Editing an antibody against RNA polymerase subunit Rpo5

The target was Rpo5, a subunit of the DNA-directed RNA polymerase of the archaeon Nitrosopumilus maritimus. The modelled site spanned helix, strand and loop residues, with a mix of hydrophobic and charged side chains.

Target sequence: MATKKNQILVPDHIYVPKHEIISKTEAEEVLKKYNCKPTELPLIFVNDPAILGLGVKPGDMIKITRKSPTAGEGLYYRYVVEV

Starting antibody Fv: VH: QVQLVQSGAEVKKPGSSVKVSCKASGGNFVIYAMHWVRQAPGQGLEWMGGIDPVLGRIDYNQRFKGRVTITADESTSTAYMELSSLRSEDTAVYYCARQDWSPKRGRYIAYWGQGTLVTVSS VL: DIVMTQTPLSLSVTPGQPASISCRSSQSLGSSKGFIFLHWYLQKPGQSPQLLIYFGSNRASGVPDRFSGSGSGTDFTLKISRVEAEDVGVYYCMQQLLLSATFGQGTKLEIK

Predicted complex (target, then binder):
């Protein structure tokens, strides 16, 4: 699979989101909160540079914590898949 | 409800640069990836690059060999694409396009700006 | 890079007749969880592209049910069961396995 290099976003304000694998229990709570299946979440490939080094596997859920100067702290979720 | 409004048409000389803006409204700017796609006269769509603020990622199409710079300003909900060292073959309509996302729909490019014509002529 | 190949590049159809457009990728666009990272767009004359089908077979909001998408692996098909005059334009398949994306060459659909 050919992809571009991962690069950190460099807008007029800079931030570096934190990525972490969450437990199956926490993931189930996220799915209940959104009333959705895991595959209805935004997806991320297991080999994505943003999550390399986390030891993720297909079926994991990633929580992304992004701190923004304008919006404060946001929580976002991605479901891990592979080709 | 989501609208992407681009800056106006530009006429440029070879060797110069152009910076096209794309202002997003009707959503949370930060949670959606923004893409730039161009279309030369009579030609197909060509992806130029994209920026995903949630992932902290920017990807570029290597065909442009570093001539493209994509940035975003969260405070104004505006994305930018700058193309340098312009050539006549860079004459095209440049589109910004935004991913849609929701827990039930996943992600995919769903919304497109109106396009910006950039004409490069000597 | 993933190469996307559309056939045919041009299609002339009598109104009310079916149309079929093929898209082939140089690499599999399916995942182990059954996702298909292949999308279809329509660009009507003088307009910006618009989403038609996402994830291989899901119709975007407002898209008539005469449009359907199918396929897996490297081979994908967009079908229009009964072509209408408003369907004129250029159809593009697009892969997006990661943030990057690749469009097919486009298929121009005309009314005969």
């Amino acid at each position: 699979m050919a992809t571009k290099k991962n690069q950190i976003l460099v807008p007029d304000h800079i931030y570096v989101p934190k990525h972490e694998i969450i437990s199956k229990t926490e993931a189930e709570e996220v799915l209940k909160k959104y009333n959705c299946k895991p595959t209805e979440l935004p997806l991320i490939f297991v080999n994505d540079p943003a999550i390399l080094g986390l030891g993720v596997k297909p079926g994991d859920m990633i929580k992304i914590t992004r701190k923004s100067p304008t919006a404060g702290e946001g929580l976002y979720y991605r479901y891990v898949v592979e080709v | 409800q989501v609208q992407l409004v681009q800056s106006g048409a530009e006429v440029k000389k070879p060797g110069s640069s152009v910076k096209v803006s794309c202002k997003a409204s009707g959503g949370n700017f930060v949670i959606y990836a923004m893409h730039w796609v161009r279309q030369a006269p009579g030609q197909g769509l060509e992806w130029m690059g994209g920026i995903d603020p949630v992932l902290g990622r920017i990807d570029y199409n290597q065909r442009f060999k570093g001539r493209v710079t994509i940035t975003a300003d969260e405070s104004t909900s505006t994305a930018y694409m700058e193309l340098s060292s312009l050539r006549s073959e860079d004459t095209a309509v440049y589109y910004c396009a935004r991913q849609d996302w929701s827990p039930k729909r996943g992600r995919y490019i769903a919304y497109w700006g109106q396009g910006t014509l950039v004409t490069v002529s000597s | 890079d993933i190469v996307m190949t559309q056939t045919p590049l041009s299609l002339s159809v009598t109104p009310g007749q079916p149309a079929s457009i093929s898209c082939r990728s140089s690499q599999s666009l399916g995942s182990s969880k059954g996702f298909i990272f292949l999308h279809w767009y329509l660009q009507k004359p003088g307009q910006s592209p618009q989403l038609l089908i996402y994830f291989g077979s899901n119709r975007a909001s407002g898209v008539p049910d005469r449009f359907s998408g199918s396929g897996s692996g490297t081979d994908f098909t967009l079908k229009i069961s009964r072509v209408e005059a408003e369907d004129v334009g250029v159809y593009y398949c697009m892969q997006q396995l990661l943030l990057s994306a690749t469009f097919g060459q486009g298929t121009k659909l005309e009314i005969k």

All structures and outcomes here were predicted by computer, and none was tested in an experiment. Numbering runs sequentially along each chain rather than following an antibody scheme. Each step edited the current lead, initially the starting antibody, which the model could not place reliably on Rpo5.

1. Light-chain S31I left predicted affinity about the same. It replaced a small polar side chain in CDR-L1 with a branched hydrophobic one, but neither version docked convincingly enough to compare contacts. The edit was dropped.

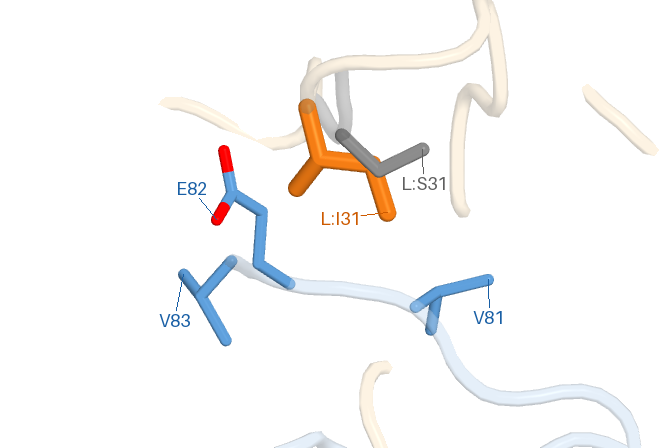
Light-chain S31I, with the old side chain in gray, the new one in orange, and target Val81, Glu82 and Val83 in blue. These views use one predicted model apiece and draw its polar contacts as dashes; the text follows the consensus of the predictions, so the two can differ.

2. Heavy-chain V30Q + G106R with light-chain Q27Y gave lower predicted affinity. All three enlarged loop residues, but the binding mode remained uncertain and offered no explanation. The starting antibody stayed the current lead.

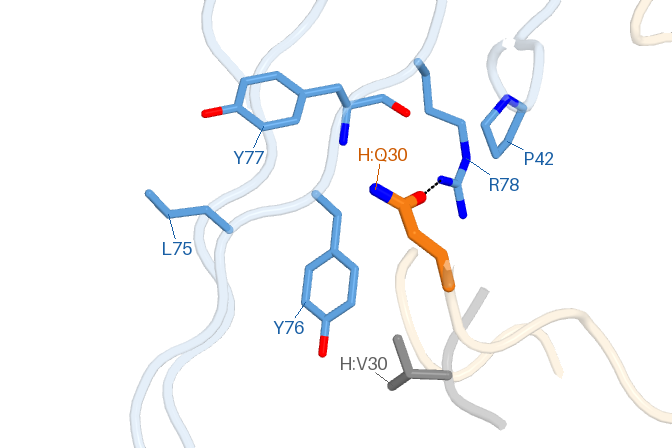
Heavy-chain V30Q near target Pro42, Tyr76 and Arg78, with the old binder laid onto the new pose.

3. With heavy-chain P53L + R107N, predicted affinity was far higher, and this design became the current lead. A credible complex emerged, in which heavy-chain Leu53 in CDR-H2 made a backbone hydrogen bond to target Arg66. In CDR-H3, heavy-chain Asn107 hydrogen-bonded to the backbone of target Leu41 and Leu43 and rested against Pro42 and Leu43. A short, neutral amide suits exposed backbone, although neither edit was tested alone.

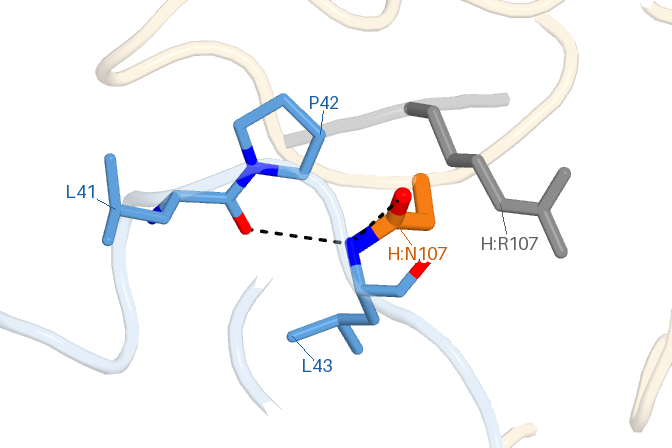
Heavy-chain R107N beside target Leu41, Pro42 and Leu43.

4. Heavy-chain V30I with light-chain L98H made little difference to predicted affinity and was not kept. Heavy-chain Ile30 lay against target Arg66, as valine had. Light-chain His98 retained target Phe45 and also reached Asn47 and Asp48. Losses elsewhere, including the salt bridge from heavy-chain Asp52 to target Arg78, may have offset that extra reach.

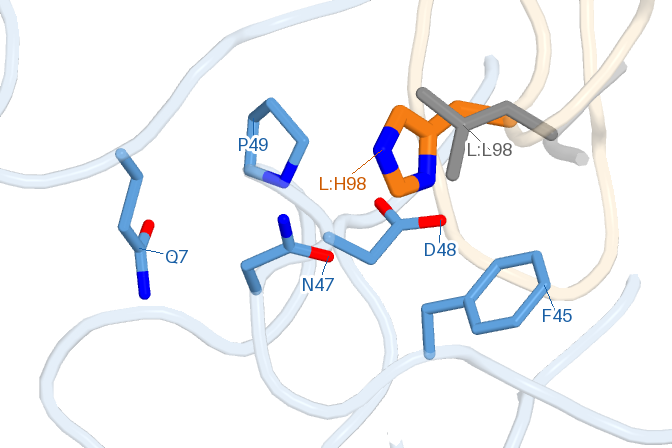
Light-chain L98H with target Phe45, Asn47 and Asp48.

5. Predicted affinity was probably lower after heavy-chain G56L + R57Q, so the current lead stood. The new leucine met target Ile8, Val10 and Arg66, whereas glycine had only grazed the surface. Glutamine, however, gave up the arginine's salt bridge to target Asp48 and its contact with Pro49. The antibody also shifted, leaving the effects of added bulk and lost charge entangled.

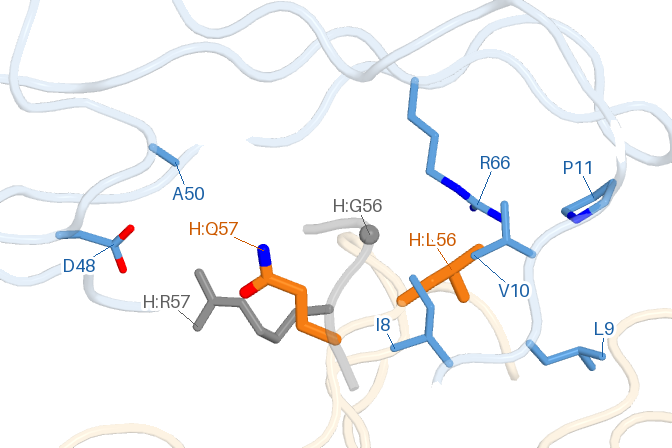
Heavy-chain G56L + R57Q among target Ile8, Val10, Asp48 and Arg66.

6. Heavy-chain G106Y + N107I with light-chain S32M left predicted affinity roughly level and was set aside. Isoleucine has no polar group, and the asparagine's bonds to the target backbone disappeared. Meanwhile heavy-chain Tyr106 covered target Pro42, and light-chain Met32 lay against target Pro58, Tyr79 and Glu82. New packing may have compensated for the missing bonds.

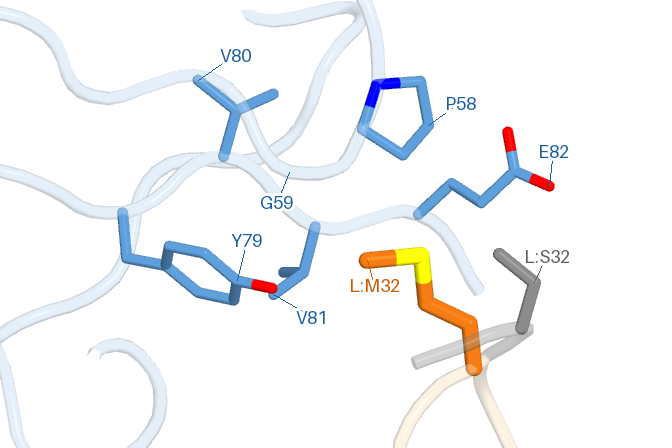
Light-chain S32M near target Pro58, Tyr79 and Glu82.

7. Heavy-chain D52E + L53P + W101Y produced no clear change in predicted affinity and was not adopted. Each replacement took over its predecessor's role: glutamate paired with target Arg78, proline kept the backbone bond to target Arg66, and tyrosine covered target Pro42 and Arg78. Tolerance of the restored proline hinted that R107N had mattered more in step 3.

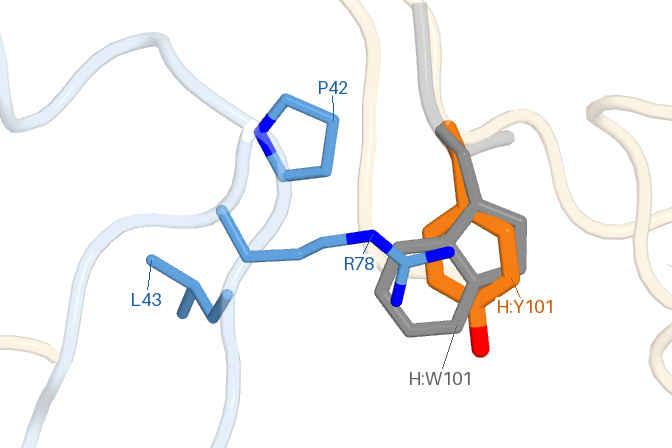
Heavy-chain W101Y beside target Pro42, Leu43 and Arg78.

8. After heavy-chain R57L + D59N + P103K, predicted affinity was about equal to that of the current lead, which was retained. Leucine lost the salt bridge to target Asp48 but kept Pro49, and lysine lost the proline's contact with target Tyr34. As the antibody moved, heavy-chain Asn59 hydrogen-bonded to target Asn6, and CDR-H2 reached target Gln7 and Leu9, apparently an even trade.

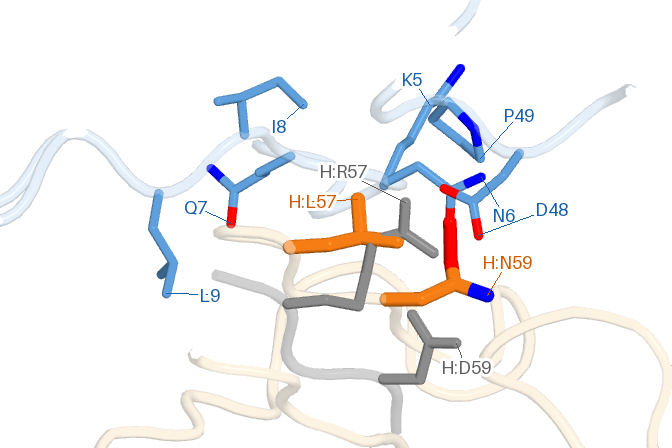
Heavy-chain R57L + D59N with target Asn6, Gln7, Asp48 and Pro49.

9. Heavy-chain I31D + I58T with light-chain G34E brought higher predicted affinity, and all three were carried forward. Heavy-chain Asp31 replaced hydrophobic contact with a hydrogen bond to target Tyr76, whose hydroxyl is a natural partner for a carboxylate. Light-chain Glu34 reached target Thr39, while heavy-chain position 58 had no lasting contact before or after. In the shifted complex, heavy-chain Val54 also gained a backbone bond to target Arg66. No single edit could be credited.

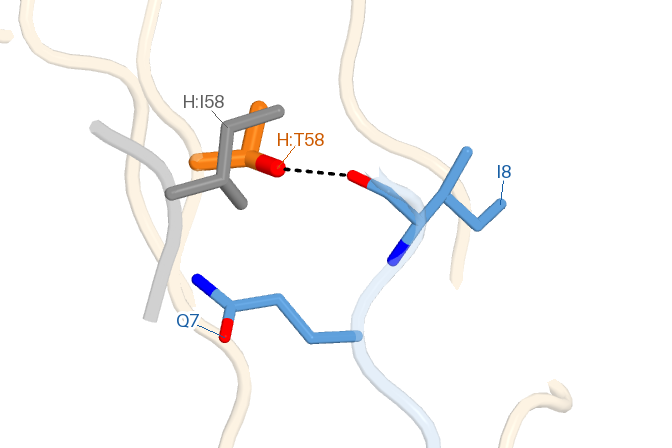
Heavy-chain I58T near target Gln7 and Ile8.

10. Predicted affinity hardly moved with heavy-chain M34I + W101L, and the pair was dropped. Neither residue at heavy-chain position 34 engaged the target. Leucine only brushed target Pro42 and Arg78, where tryptophan had rested, suggesting that the large ring was dispensable.

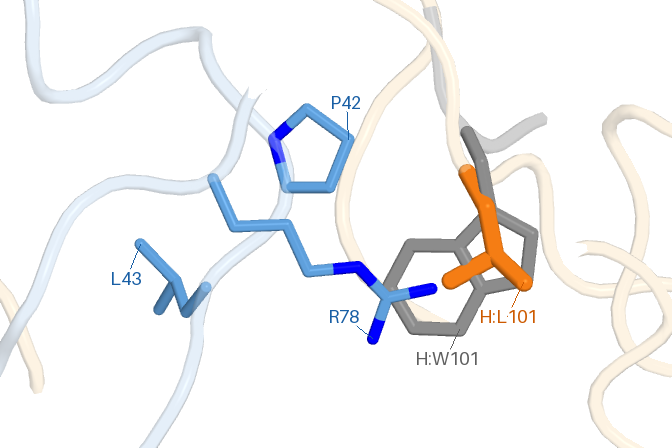
Heavy-chain W101L with target Pro42, Leu43 and Arg78.

11. Heavy-chain V54N + K104Y lowered predicted affinity and was rejected. Asparagine stayed against target Tyr76 and bonded to Arg78, but lost the backbone bond to Arg66. The lysine had bonded to the backbone of target Asn35 and Glu40 while lying along Cys36 and Glu40; tyrosine bonded only to the backbone of target Tyr34. A slender, flexible side chain may fit there better, though either edit could have been responsible.

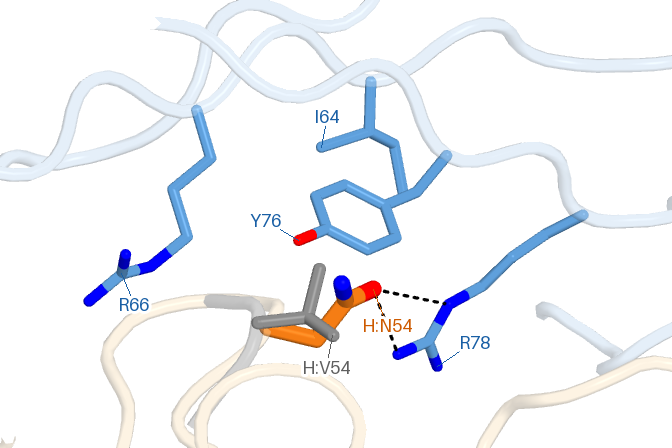
Heavy-chain V54N among target Ile64, Arg66, Tyr76 and Arg78.

12. For heavy-chain D52E + T58I + W101P, predicted affinity was lower, and the current lead stood. Glutamate preserved the salt bridge to target Arg78, and isoleucine made no stable contact. Proline lost the tryptophan's hold on target Pro42 and Arg78, and the repositioned antibody lost the bond from heavy-chain Val54 to target Arg66. These contacts did not single out a cause.

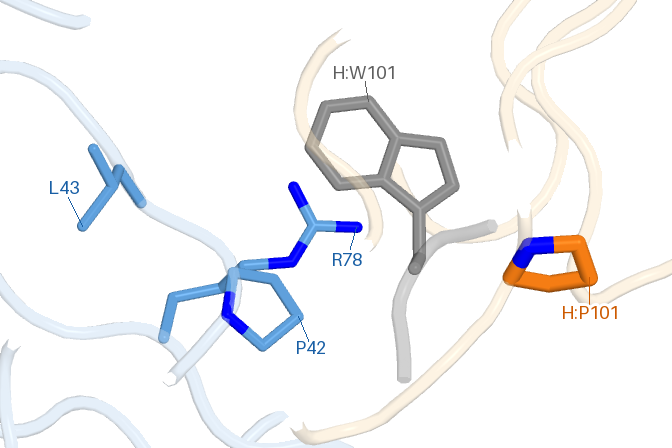
Heavy-chain W101P near target Pro42, Leu43 and Arg78.

13. Heavy-chain V54W alone resulted in lower predicted affinity and was discarded. Tryptophan kept the backbone bond to target Arg66 and spread over Arg66, Gly74 and Tyr76. However, heavy-chain Leu55 left target Arg78, and heavy-chain Glu74 lost its salt bridge to target Arg66. The bulky ring seemed to gain contact at the expense of other residues.

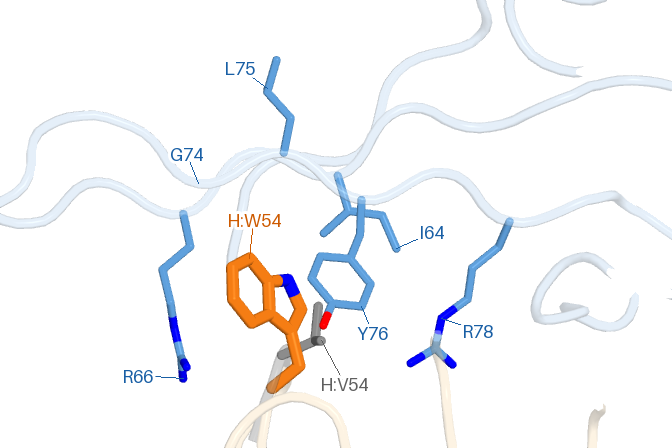
Heavy-chain V54W beside target Arg66, Gly74 and Tyr76.

14. Heavy-chain T58I + W101P + N107D kept predicted affinity about where it was and was not taken forward. Isoleucine and proline only skimmed the target. Aspartate retained target Pro42 and the backbone bond to Leu43, but not that to Leu41, while the shifted heavy chain gained contacts near the target's N-terminus. Step 12 shared the first two edits, so they did not inevitably carry a cost.

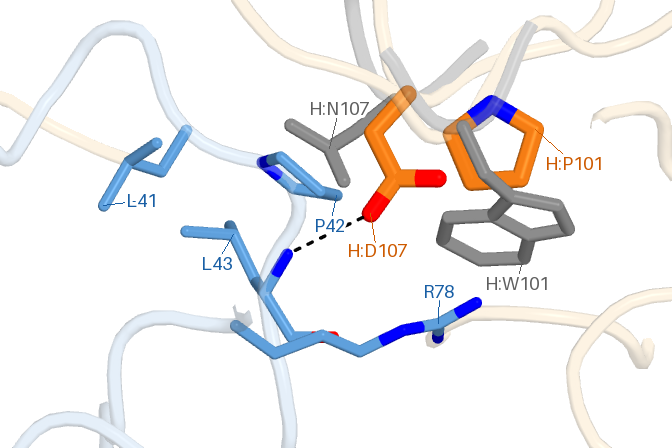
Heavy-chain W101P + N107D with target Leu41, Pro42, Leu43 and Arg78.

15. Light-chain S32N gave slightly higher predicted affinity and joined the current lead. Neither serine nor asparagine touched the target consistently in this design, so direct contacts did not explain the small gain.

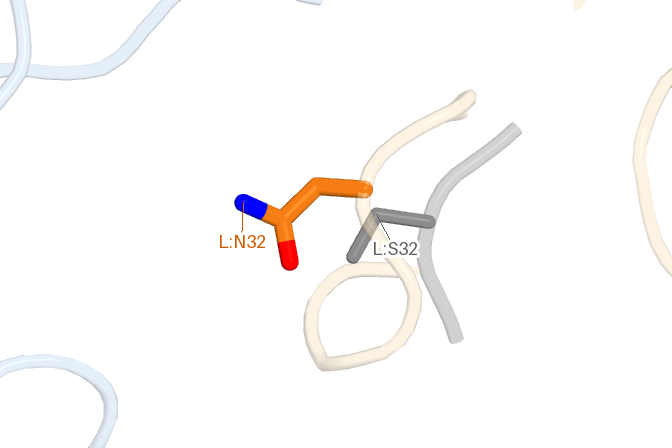
Light-chain S32N, with no target residue close enough to be drawn.

16. With heavy-chain P103W and light-chain L29W, predicted affinity was far lower, and both were rejected. The proline had nestled against target Tyr34 and Leu41, but its replacement kept only Tyr34. Light-chain Trp29 found no steady partner, whereas leucine had grazed target Val83. The antibody shifted, and heavy-chain Lys104 lost its bond to target Asn35. One or both rings may have been too large to accommodate.

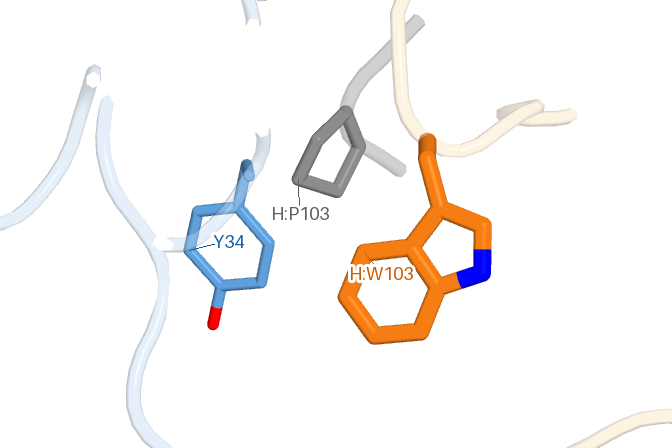
Heavy-chain P103W near target Tyr34, with the old binder laid onto the new pose.

17. Heavy-chain R57D with light-chain L98I led to lower predicted affinity and was dropped. Aspartate exchanged the salt bridge to target Asp48 for a backbone bond to Gln7. Isoleucine kept target Leu43 and Phe45 but lost Ile44. Since losing the bridge had been tolerated in step 8, repulsion from target Asp48 or poorer hydrophobic fit may have contributed.

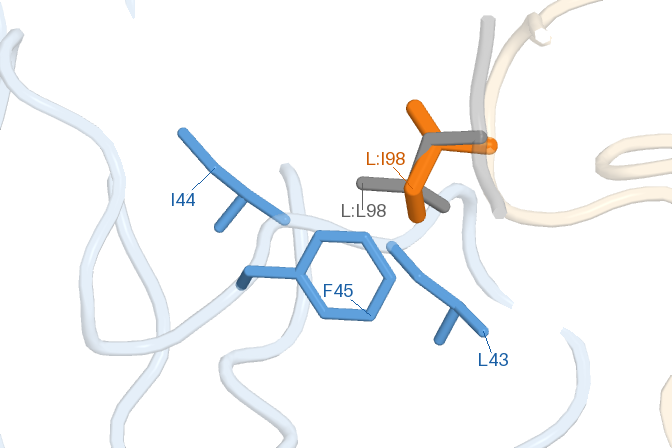
Light-chain L98I beside target Leu43, Ile44 and Phe45.

18. Heavy-chain W101G + S102Y with light-chain F35H left predicted affinity essentially unchanged, and the current lead remained. Glycine surrendered target Pro42 and Arg78, while tyrosine bonded to the backbone of target Asn35 and leaned on Cys36 and Glu40. Histidine added a bond to the backbone of target Thr39 but lost Tyr79 and Val81. Gains and losses appeared to balance.

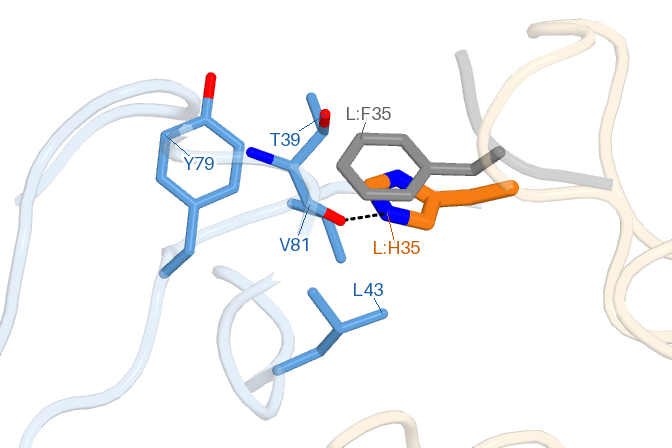
Light-chain F35H among target Thr39, Leu43, Tyr79 and Val81.

19. Predicted affinity came out lower for heavy-chain W101Y + K104G with light-chain E34G, and none was kept. Tyrosine preserved the contacts with target Pro42 and Arg78. Heavy-chain Gly104 retained only the backbone bond to target Glu40, and light-chain Gly34 lost the glutamate's hydrogen bond and packing with target Thr39. With W101Y tolerated in step 7, the two removed side chains were the likelier causes.

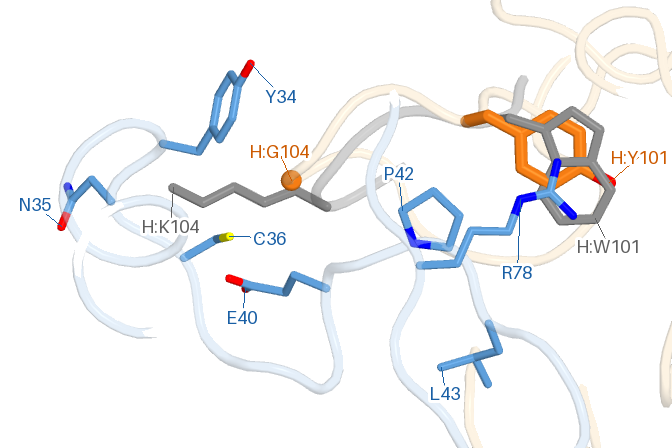
Heavy-chain W101Y + K104G with target Asn35, Cys36, Glu40, Pro42 and Arg78.

The best design came from step 15 and carried heavy-chain I31D + P53L + I58T + R107N and light-chain S32N + G34E. Its predicted affinity was far higher than the starting antibody's, and its interface was modelled with moderate confidence.

Final sequence: VH: QVQLVQSGAEVKKPGSSVKVSCKASGGNFVDYAMHWVRQAPGQGLEWMGGIDLVLGRTDYNQRFKGRVTITADESTSTAYMELSSLRSEDTAVYYCARQDWSPKRGNYIAYWGQGTLVTVSS VL: DIVMTQTPLSLSVTPGQPASISCRSSQSLGSNKEFIFLHWYLQKPGQSPQLLIYFGSNRASGVPDRFSGSGSGTDFTLKISRVEAEDVGVYYCMQQLLLSATFGQGTKLEIK

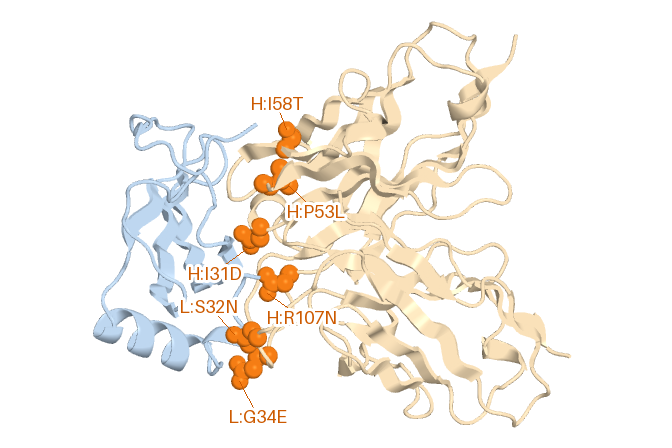
The whole final complex, with the target in pale blue, the antibody in pale orange, and side chains that differ from the start as orange spheres.

Against Rpo5, the predictions favored a CDR-H3 that hydrogen-bonded to exposed backbone. Heavy-chain Asn107 served target Leu41 and Leu43, flexible heavy-chain Lys104 served target Asn35 and Glu40, and compact heavy-chain Pro103 fitted against target Tyr34 and Leu41. Around target Arg66, Tyr76 and Arg78, the favored design placed acidic partners (heavy-chain Glu74, Asp31 and Asp52, respectively) beside a small hydrophobic residue, heavy-chain Val54. Light-chain Phe35, Phe37, Leu97 and Leu98 covered the hydrophobic patch around target Leu43 and Phe45, with light-chain Glu34 bonding to target Thr39.

The predictions disfavored large aromatics at heavy-chain position 54 and, on the weaker evidence of combined edits, at heavy-chain positions 103 and 104. Combined edits also argued against glycine at heavy-chain 104 or light-chain 34, and against an acid at heavy-chain 57 near target Asp48. Heavy-chain position 101, by contrast, accepted widely different side chains in several combinations.